User: The target is a DUF222 domain-containing protein from a Pseudonocardiales bacterium.

Target sequence: MREPVVAMSSCLDGLRGTLGGLDDNGITQTLRDIEKLTRETQSVMLGVVAEIEARGIAVREGFSTTQRLLAGMLQLSAAEARMRVEHAVMVGARRTITGQTLAPRLPATAAALAAGQIGTGQLRVITRPSRRCPHRSRHRRGTVRKRIWPATPATSIPADCGSSPSGWSPPSTPTGRRRPRTPPR

Starting minibinder: MMSEKEIKEIIKISEDAKKALKELKEAMKKLKKVDSKDGNVKAAIYIRLFRLLLRLFVLLEENRRRRKKR

Folding the sequences together gives this model.
Amino acid sequence: MREPVVAMSSCLDGLRGTLGGLDDNGITQTLRDIEKLTRETQSVMLGVVAEIEARGIAVREGFSTTQRLLAGMLQLSAAEARMRVEHAVMVGARRTITGQTLAPRLPATAAALAAGQIGTGQLRVITRPSRRCPHRSRHRRGTVRKRIWPATPATSIPADCGSSPSGWSPPSTPTGRRRPRTPPR
Amino acid sequence: MMSEKEIKEIIKISEDAKKALKELKEAMKKLKKVDSKDGNVKAAIYIRLFRLLLRLFVLLEENRRRRKKR
């Protein structure tokens, strides 16, 4: 185990031990701080995934894709493994064939995640497949309806739309009560 | 050997790591002095320690990668 990682675990143990003694301000401040730390840590984790992708480690380990490697190694669902790879490709560092590091595809988004100003929920909205060229949709992917649900927690969209916008059960559209996001801007 | 640009990058990362380590040591000293009843202060220090350790981990891994010898 790497020394900084072991020490970070000890810090979490220590923090855990303080919770019962915090006053209300301490609790709410701790919540804000933990959320920011979680986001900063996710930035590092996505950077690791991006490096795994860039080095082609999955193929050397006998997996057809980085997604399959992650699912096996970390025991993730296929959907979560895919999401991490998609996020990592967009916000992680890239490499040229000479080995030089290139800026991420979304450099401002990557910086915001690294600073803990956004989390993976915002990444999910930013990288949502319907904004890219989704080739699975039967009717038109660009068909504007429904793709815009950023205010709803992604988990609530009918599971088919959120975690698995299953093309095979289209009628279970997000009860997307087309509840209009009132003036989004 | 390494290019001038690579050397400058390693020096910068090393300087940042030294700064983070110094701040880590200072935060650890403060943690030892905090009364066990001052939970809010202890929580804030543990959070800062975690953040500093995360930064240190990243800097050390980047430095190790750049110093990889051929």

All structures and binding outcomes here are computed predictions, not measurements.

The first step mutates binder glutamate 61 to phenylalanine. What happens without its salt bridge to target Arg2?

Model: The design ranks better and becomes the current lead. Phe61 lies against target Met1 and Glu51, so nonpolar contact probably outweighs the lost charge pair.

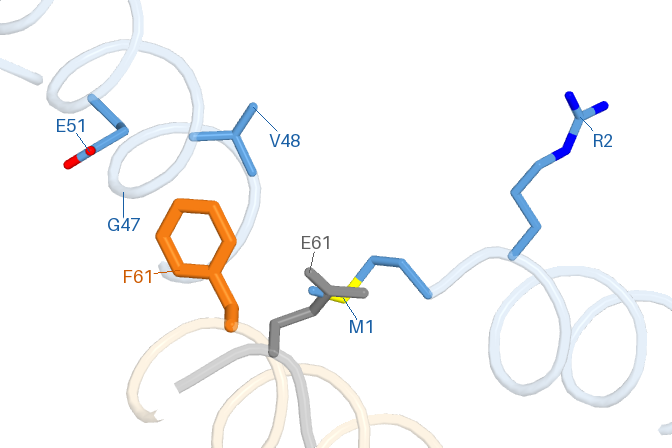
Glutamate 61 to phenylalanine near target Met1, Arg2 and Glu51, with the old side chain gray, the new orange and target residues blue. Only one of the repeated predictions is pictured each time, with dashes for its possible hydrogen bonds; the description keeps to bonds found in a majority of the models.

User: Next come isoleucine 47 to tyrosine and leucine 53 to tyrosine. Ile47 touches target Leu15, Asp33 and Leu37; Leu53 touches target Ala7 and Met8.

Model: The ranking holds level, so neither is kept. Tyr47 loses target Leu15 while Tyr53 gains Cys11, changes that may offset each other.

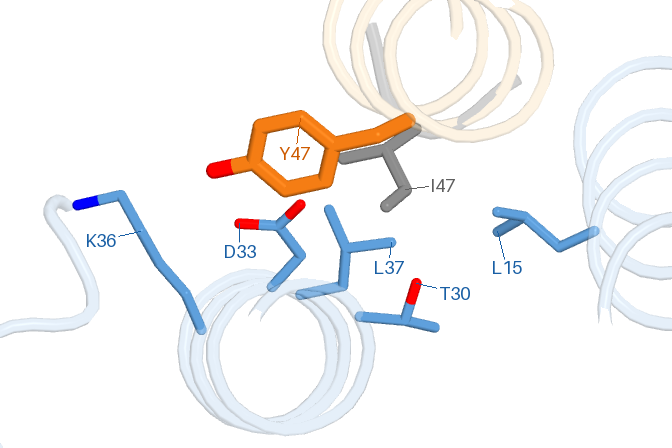
Isoleucine 47 to tyrosine, with target Leu15, Asp33 and Leu37.

User: What about phenylalanine 50 to tryptophan with arginine 65 to phenylalanine? Phe50 sits among target Met8, Cys11, Leu12 and Leu37, and Arg65 meets target Glu51 near Arg95.

Model: This pair comes out behind. Trp50 loses target Cys11, and Phe65 touches Glu51 and Arg55. Tryptophan may fit the hydrophobic patch poorly, but either mutation could be responsible.

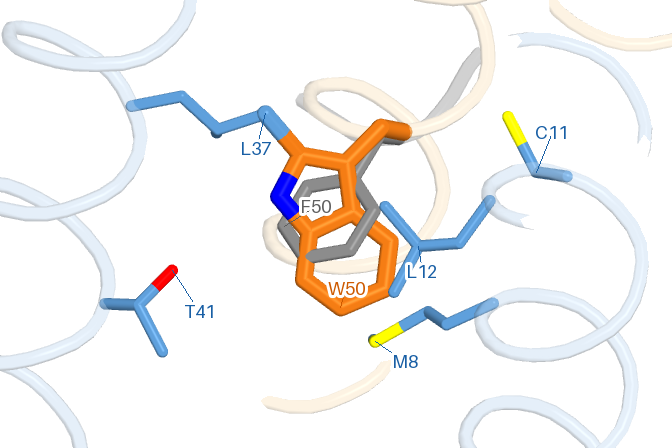
Phenylalanine 50 to tryptophan, with target Met8, Cys11, Leu12 and Leu37.

User: And lysine 42 to arginine, where the binder just grazes target Thr18?

Model: The prediction is essentially unchanged. Arginine keeps the charge and the glancing contact, and the lead stays.

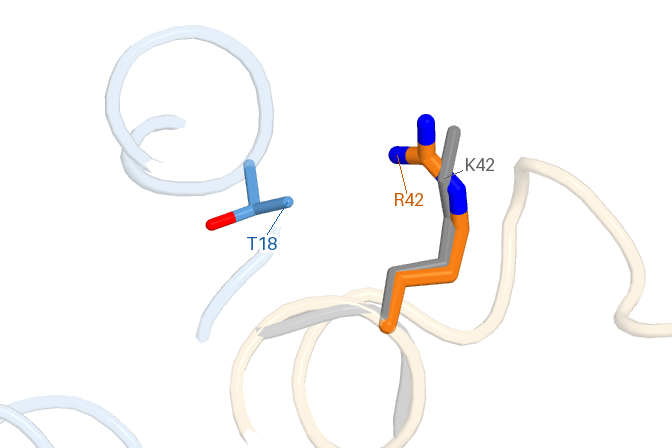
Lysine 42 to arginine, beside target Thr18.

User: How does leucine 49 to phenylalanine fare with arginine 66 to asparagine? Leu49 rests on target Cys11, and Arg66 brushes target Thr101.

Model: It ranks worse. Phe49 still meets target Cys11, while Asn66 has no lasting contact. These small differences leave the cause unclear.

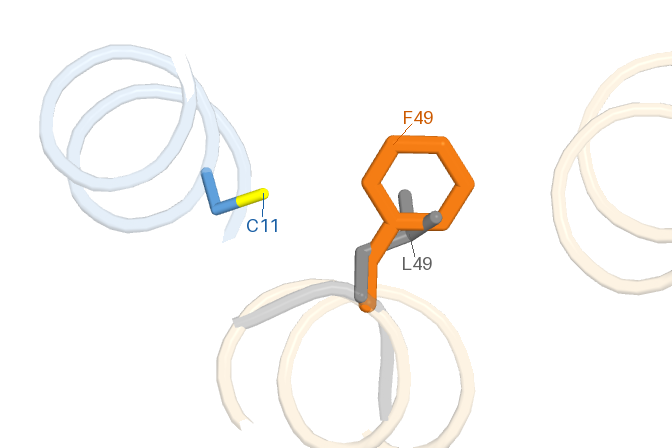
Leucine 49 to phenylalanine, beside target Cys11.

User: Suppose the step is phenylalanine 50 to leucine, at the patch of target Met8, Cys11, Leu12 and Leu37.

Model: It ranks about even and is not adopted. Leu50 reaches the same residues, suggesting that this patch accepts a nonpolar side chain without a ring.

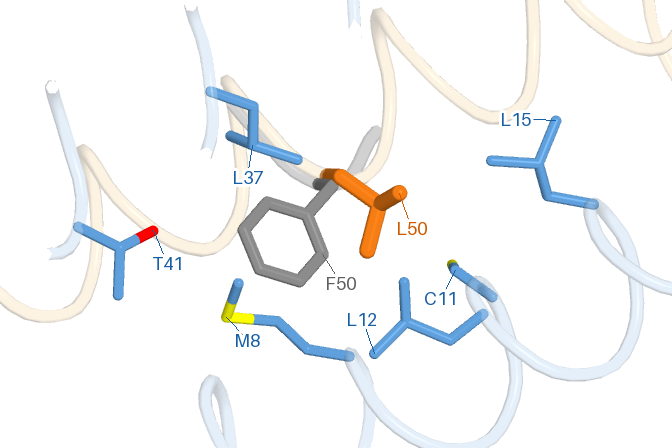
Phenylalanine 50 to leucine, among target Met8, Cys11, Leu12 and Leu37.

User: Now leucine 49 to phenylalanine, at target Cys11, joins arginine 65 to lysine, by target Glu51 and Arg95.

Model: The lead stays ahead of this variant. Lys65 forms a salt bridge with target Glu51, but binder Asn40 loses its hydrogen bond to the backbone of target Asp23. Phe49 keeps its contact, yet appears in both this setback and the earlier one, making it a suspect.

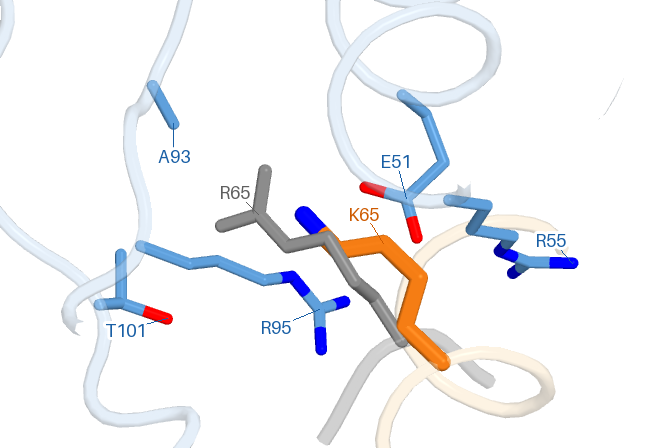
Arginine 65 to lysine, near target Glu51 and Arg95.

User: What of leucine 53 to tyrosine with phenylalanine 57 to tryptophan? Leu53 touches target Ala7 and Met8; Phe57 touches target Met1, Val5, Val44 and Val48.

Model: Together they come out ahead and form the current lead. Tyr53 adds target Pro4 and Cys11. Trp57 trades target Val5 for Pro4 and hydrogen-bonds to the backbone of Met1, which phenylalanine's ring cannot do. Broader coverage and that bond plausibly help, though neither mutation is tested alone.

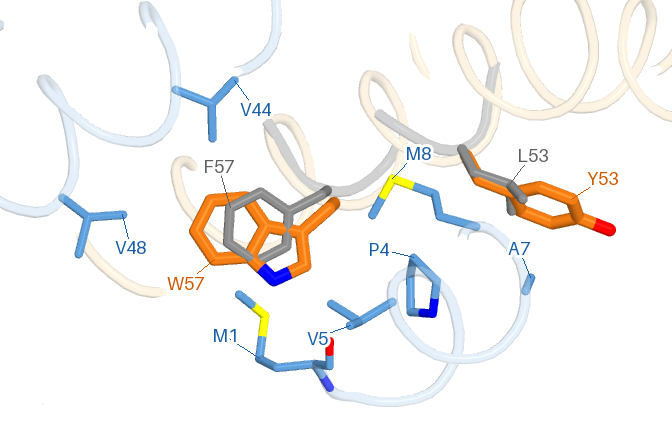
Phenylalanine 57 to tryptophan and leucine 53 to tyrosine, with target Met1, Pro4, Met8 and Val44.

User: Does arginine 65 to methionine matter, given that the arginine lies against target Glu51?

Model: The ranking hardly moves, and arginine stays. Methionine keeps that contact, so the positive charge seems dispensable.

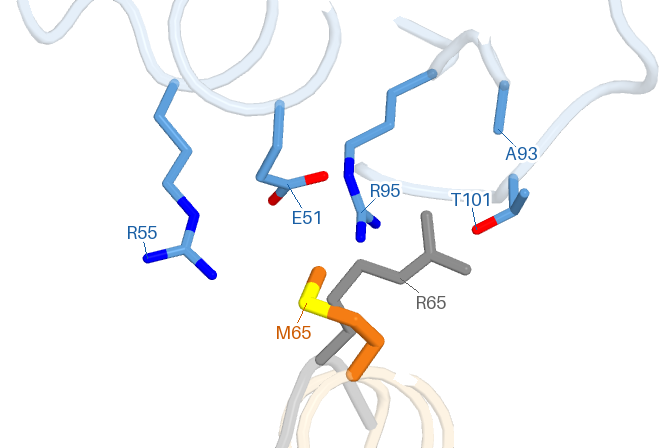
Arginine 65 to methionine, near target Glu51 and Arg95.

User: Binder Gly39 only skims target Thr18, Gly21 and Leu22. What does glycine 39 to lysine do?

Model: It ties with the lead and is set aside. Lys39 settles against target Thr18 and Gly21, but binder Tyr46 loses target Cys11, perhaps cancelling any gain.

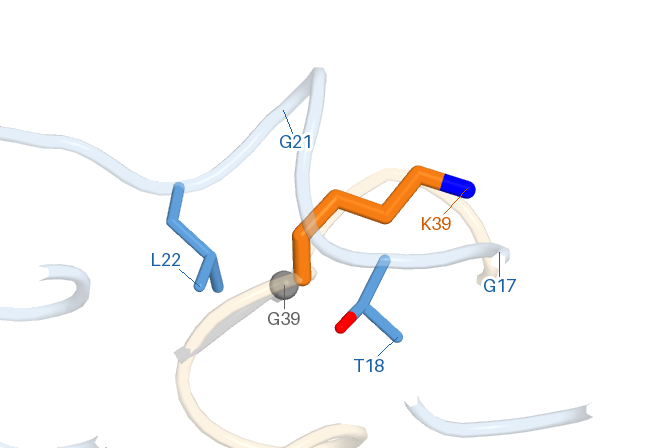
Glycine 39 to lysine, with target Thr18, Gly21 and Leu22.

User: Next are arginine 51 to tyrosine and leucine 60 to tyrosine. Arg51 touches target Leu37 and forms a salt bridge with Glu40; Leu60 touches target Met1 and Pro4.

Model: The variant ranks far worse, with no reliable placement on the target. Losing the salt bridge or crowding position 60 could each explain it.

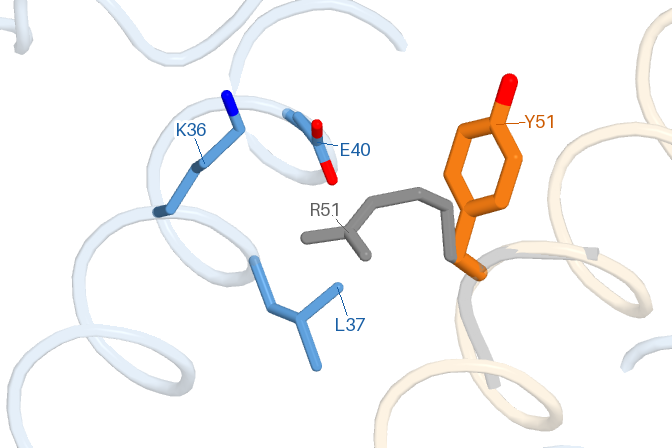
Arginine 51 to tyrosine, overlaid on the earlier design's pose, with target Lys36, Leu37 and Glu40.

User: And alanine 43 to asparagine with arginine 65 to methionine? Ala43 lightly contacts target Leu15, Thr18, Leu22 and Thr30, while Arg65 meets target Glu51.

Model: That combination falls behind. Asn43 hydrogen-bonds to target Thr18 and Thr30, and Met65 adds target Arg55, but binder Asn40 loses its hydrogen bonds to target Asp23. Since Met65 alone is neutral, Asn43 is the likely cause, perhaps by displacing Asn40.

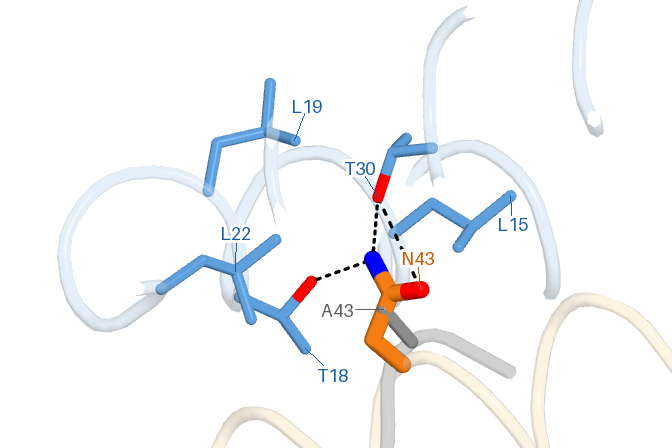
Alanine 43 to asparagine, with target Thr18, Leu22 and Thr30.

User: Consider phenylalanine 50 to histidine, at target Met8, Cys11, Leu12 and Leu37, plus leucine 60 to tyrosine, at target Met1 and Pro4.

Model: It comes out far behind, and the modelled complex is too uncertain to give contacts. Polar histidine may suit that greasy patch poorly, but Tyr60 is shared with the other large drop and could be responsible.

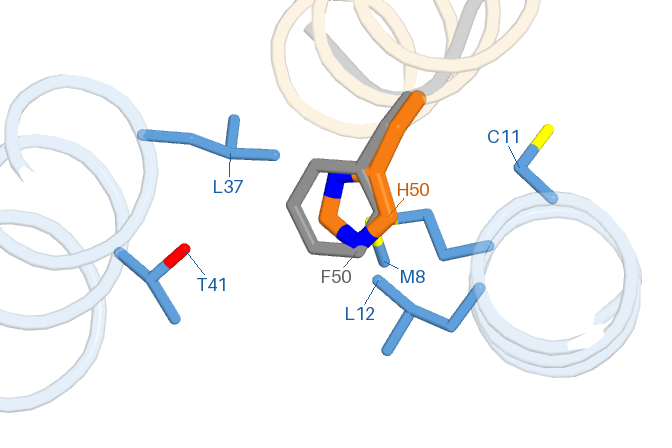
Phenylalanine 50 to histidine, with target Met8, Cys11, Leu12 and Leu37.

User: How about leucine 21 to lysine with glycine 39 to alanine? Binder Leu21 has no stable target contact, and Gly39 skims target Thr18, Gly21 and Leu22.

Model: This ranks better, and both mutations enter the current lead. Ala39 nestles against target Gly21 and Leu22, and alanine generally steadies a helix more than glycine does. Binder Lys21 stays off the interface, though an indirect contribution remains possible.

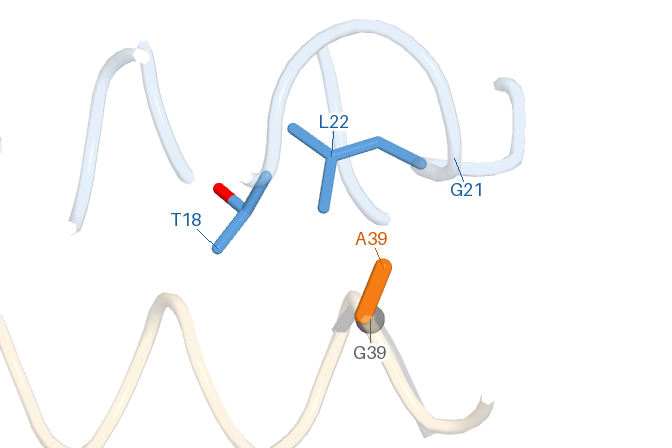
Glycine 39 to alanine, with target Thr18, Gly21 and Leu22.

User: What about lysine 19 to glutamate and serine 36 to lysine, in the binder's first helix and a loop? Neither original residue holds a target contact.

Model: There is no real change, so the lead stands. Both replacements also stay clear of the target, probably explaining why their charges matter little.

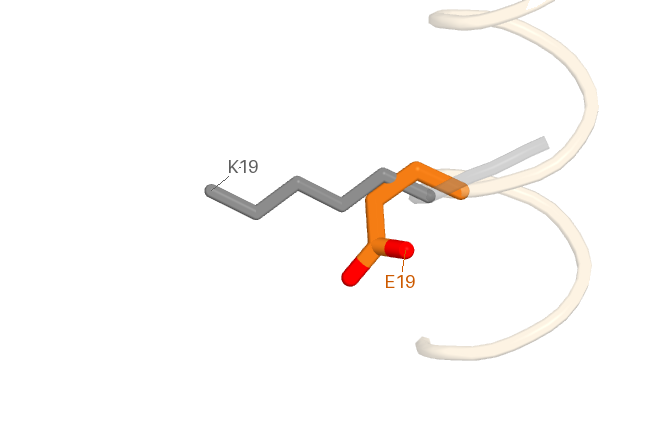
Lysine 19 to glutamate, with no target residue close enough to draw.

User: And glutamate 6 to arginine, where the binder brushes target Gln100?

Model: It ranks alongside the lead and is not retained. Arg6 loses that faint contact, which apparently contributes little.

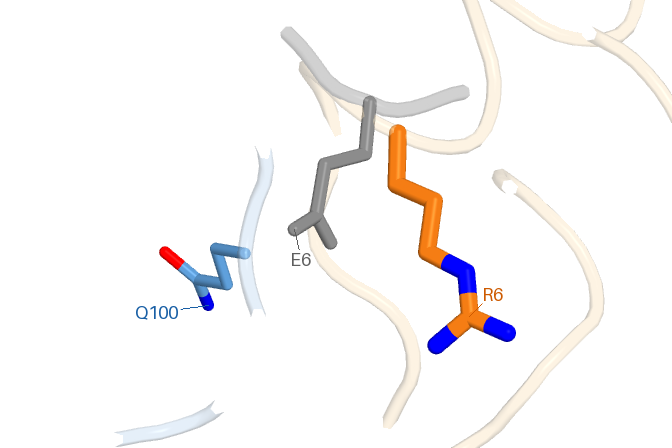
Glutamate 6 to arginine, with target Gln100.

User: Take tryptophan 57 to leucine with arginine 65 to tyrosine. Trp57 hydrogen-bonds to target Met1 and touches Pro4, Val44 and Val48. Arg65 now forms a salt bridge with target Glu51 and lies against Arg95.

Model: The prediction puts this behind. Leu57 reaches only target Pro4 and Val5. Tyr65 gives up the salt bridge but hydrogen-bonds to target Arg95 and the backbone of Gly99. Losing tryptophan's reach and hydrogen bond is a plausible cause, though the effects are not separated.

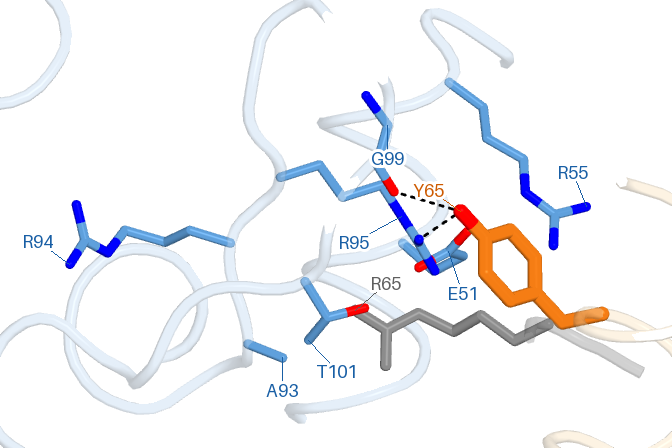
Arginine 65 to tyrosine, with target Glu51, Arg95 and Gly99.

User: Which design is best overall, and what does this target want?

Model: The lead carrying Lys21, Ala39, Tyr53, Trp57 and Phe61 ranks far better than the start, with a confidently predicted interface.

Final sequence: MMSEKEIKEIIKISEDAKKAKKELKEAMKKLKKVDSKDANVKAAIYIRLFRLYLRLWVLLFENRRRRKKR

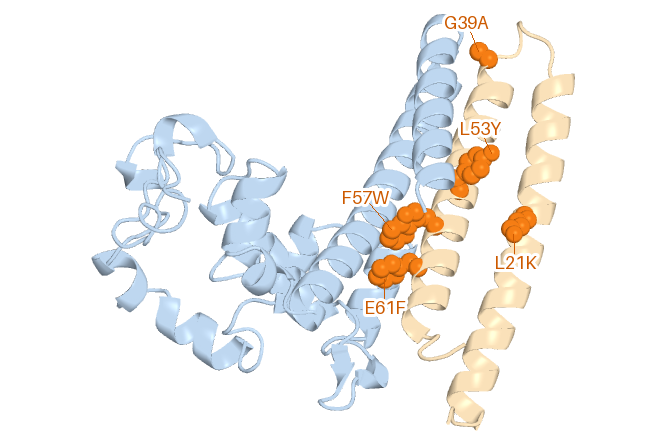
The final complex, target pale blue and binder pale orange, with side chains that differ from the start as orange spheres.

The predictions favor a largely nonpolar face on the binder's second helix. Binder Tyr46, Ile47, Phe50 and Leu54 cover the target surface around Met8, Cys11, Leu15 and Leu37, with leucine also acceptable at 50. Aromatic Tyr53, Trp57 and Phe61 extend that cover across target Met1, Pro4, Val44 and Val48.

The best design keeps alanines at 39 and 43, Asn40 hydrogen-bonded to target Asp23, and Arg51 paired with target Glu40. Position 65 tolerates methionine, and charge changes away from the interface mostly matter little.

The predictions argue against asparagine at 43 and, less directly, phenylalanine at 49 and tyrosine at 60. Tryptophan or histidine at 50, tyrosine at 51 and leucine at 57 also call for caution, although each appears only alongside another mutation.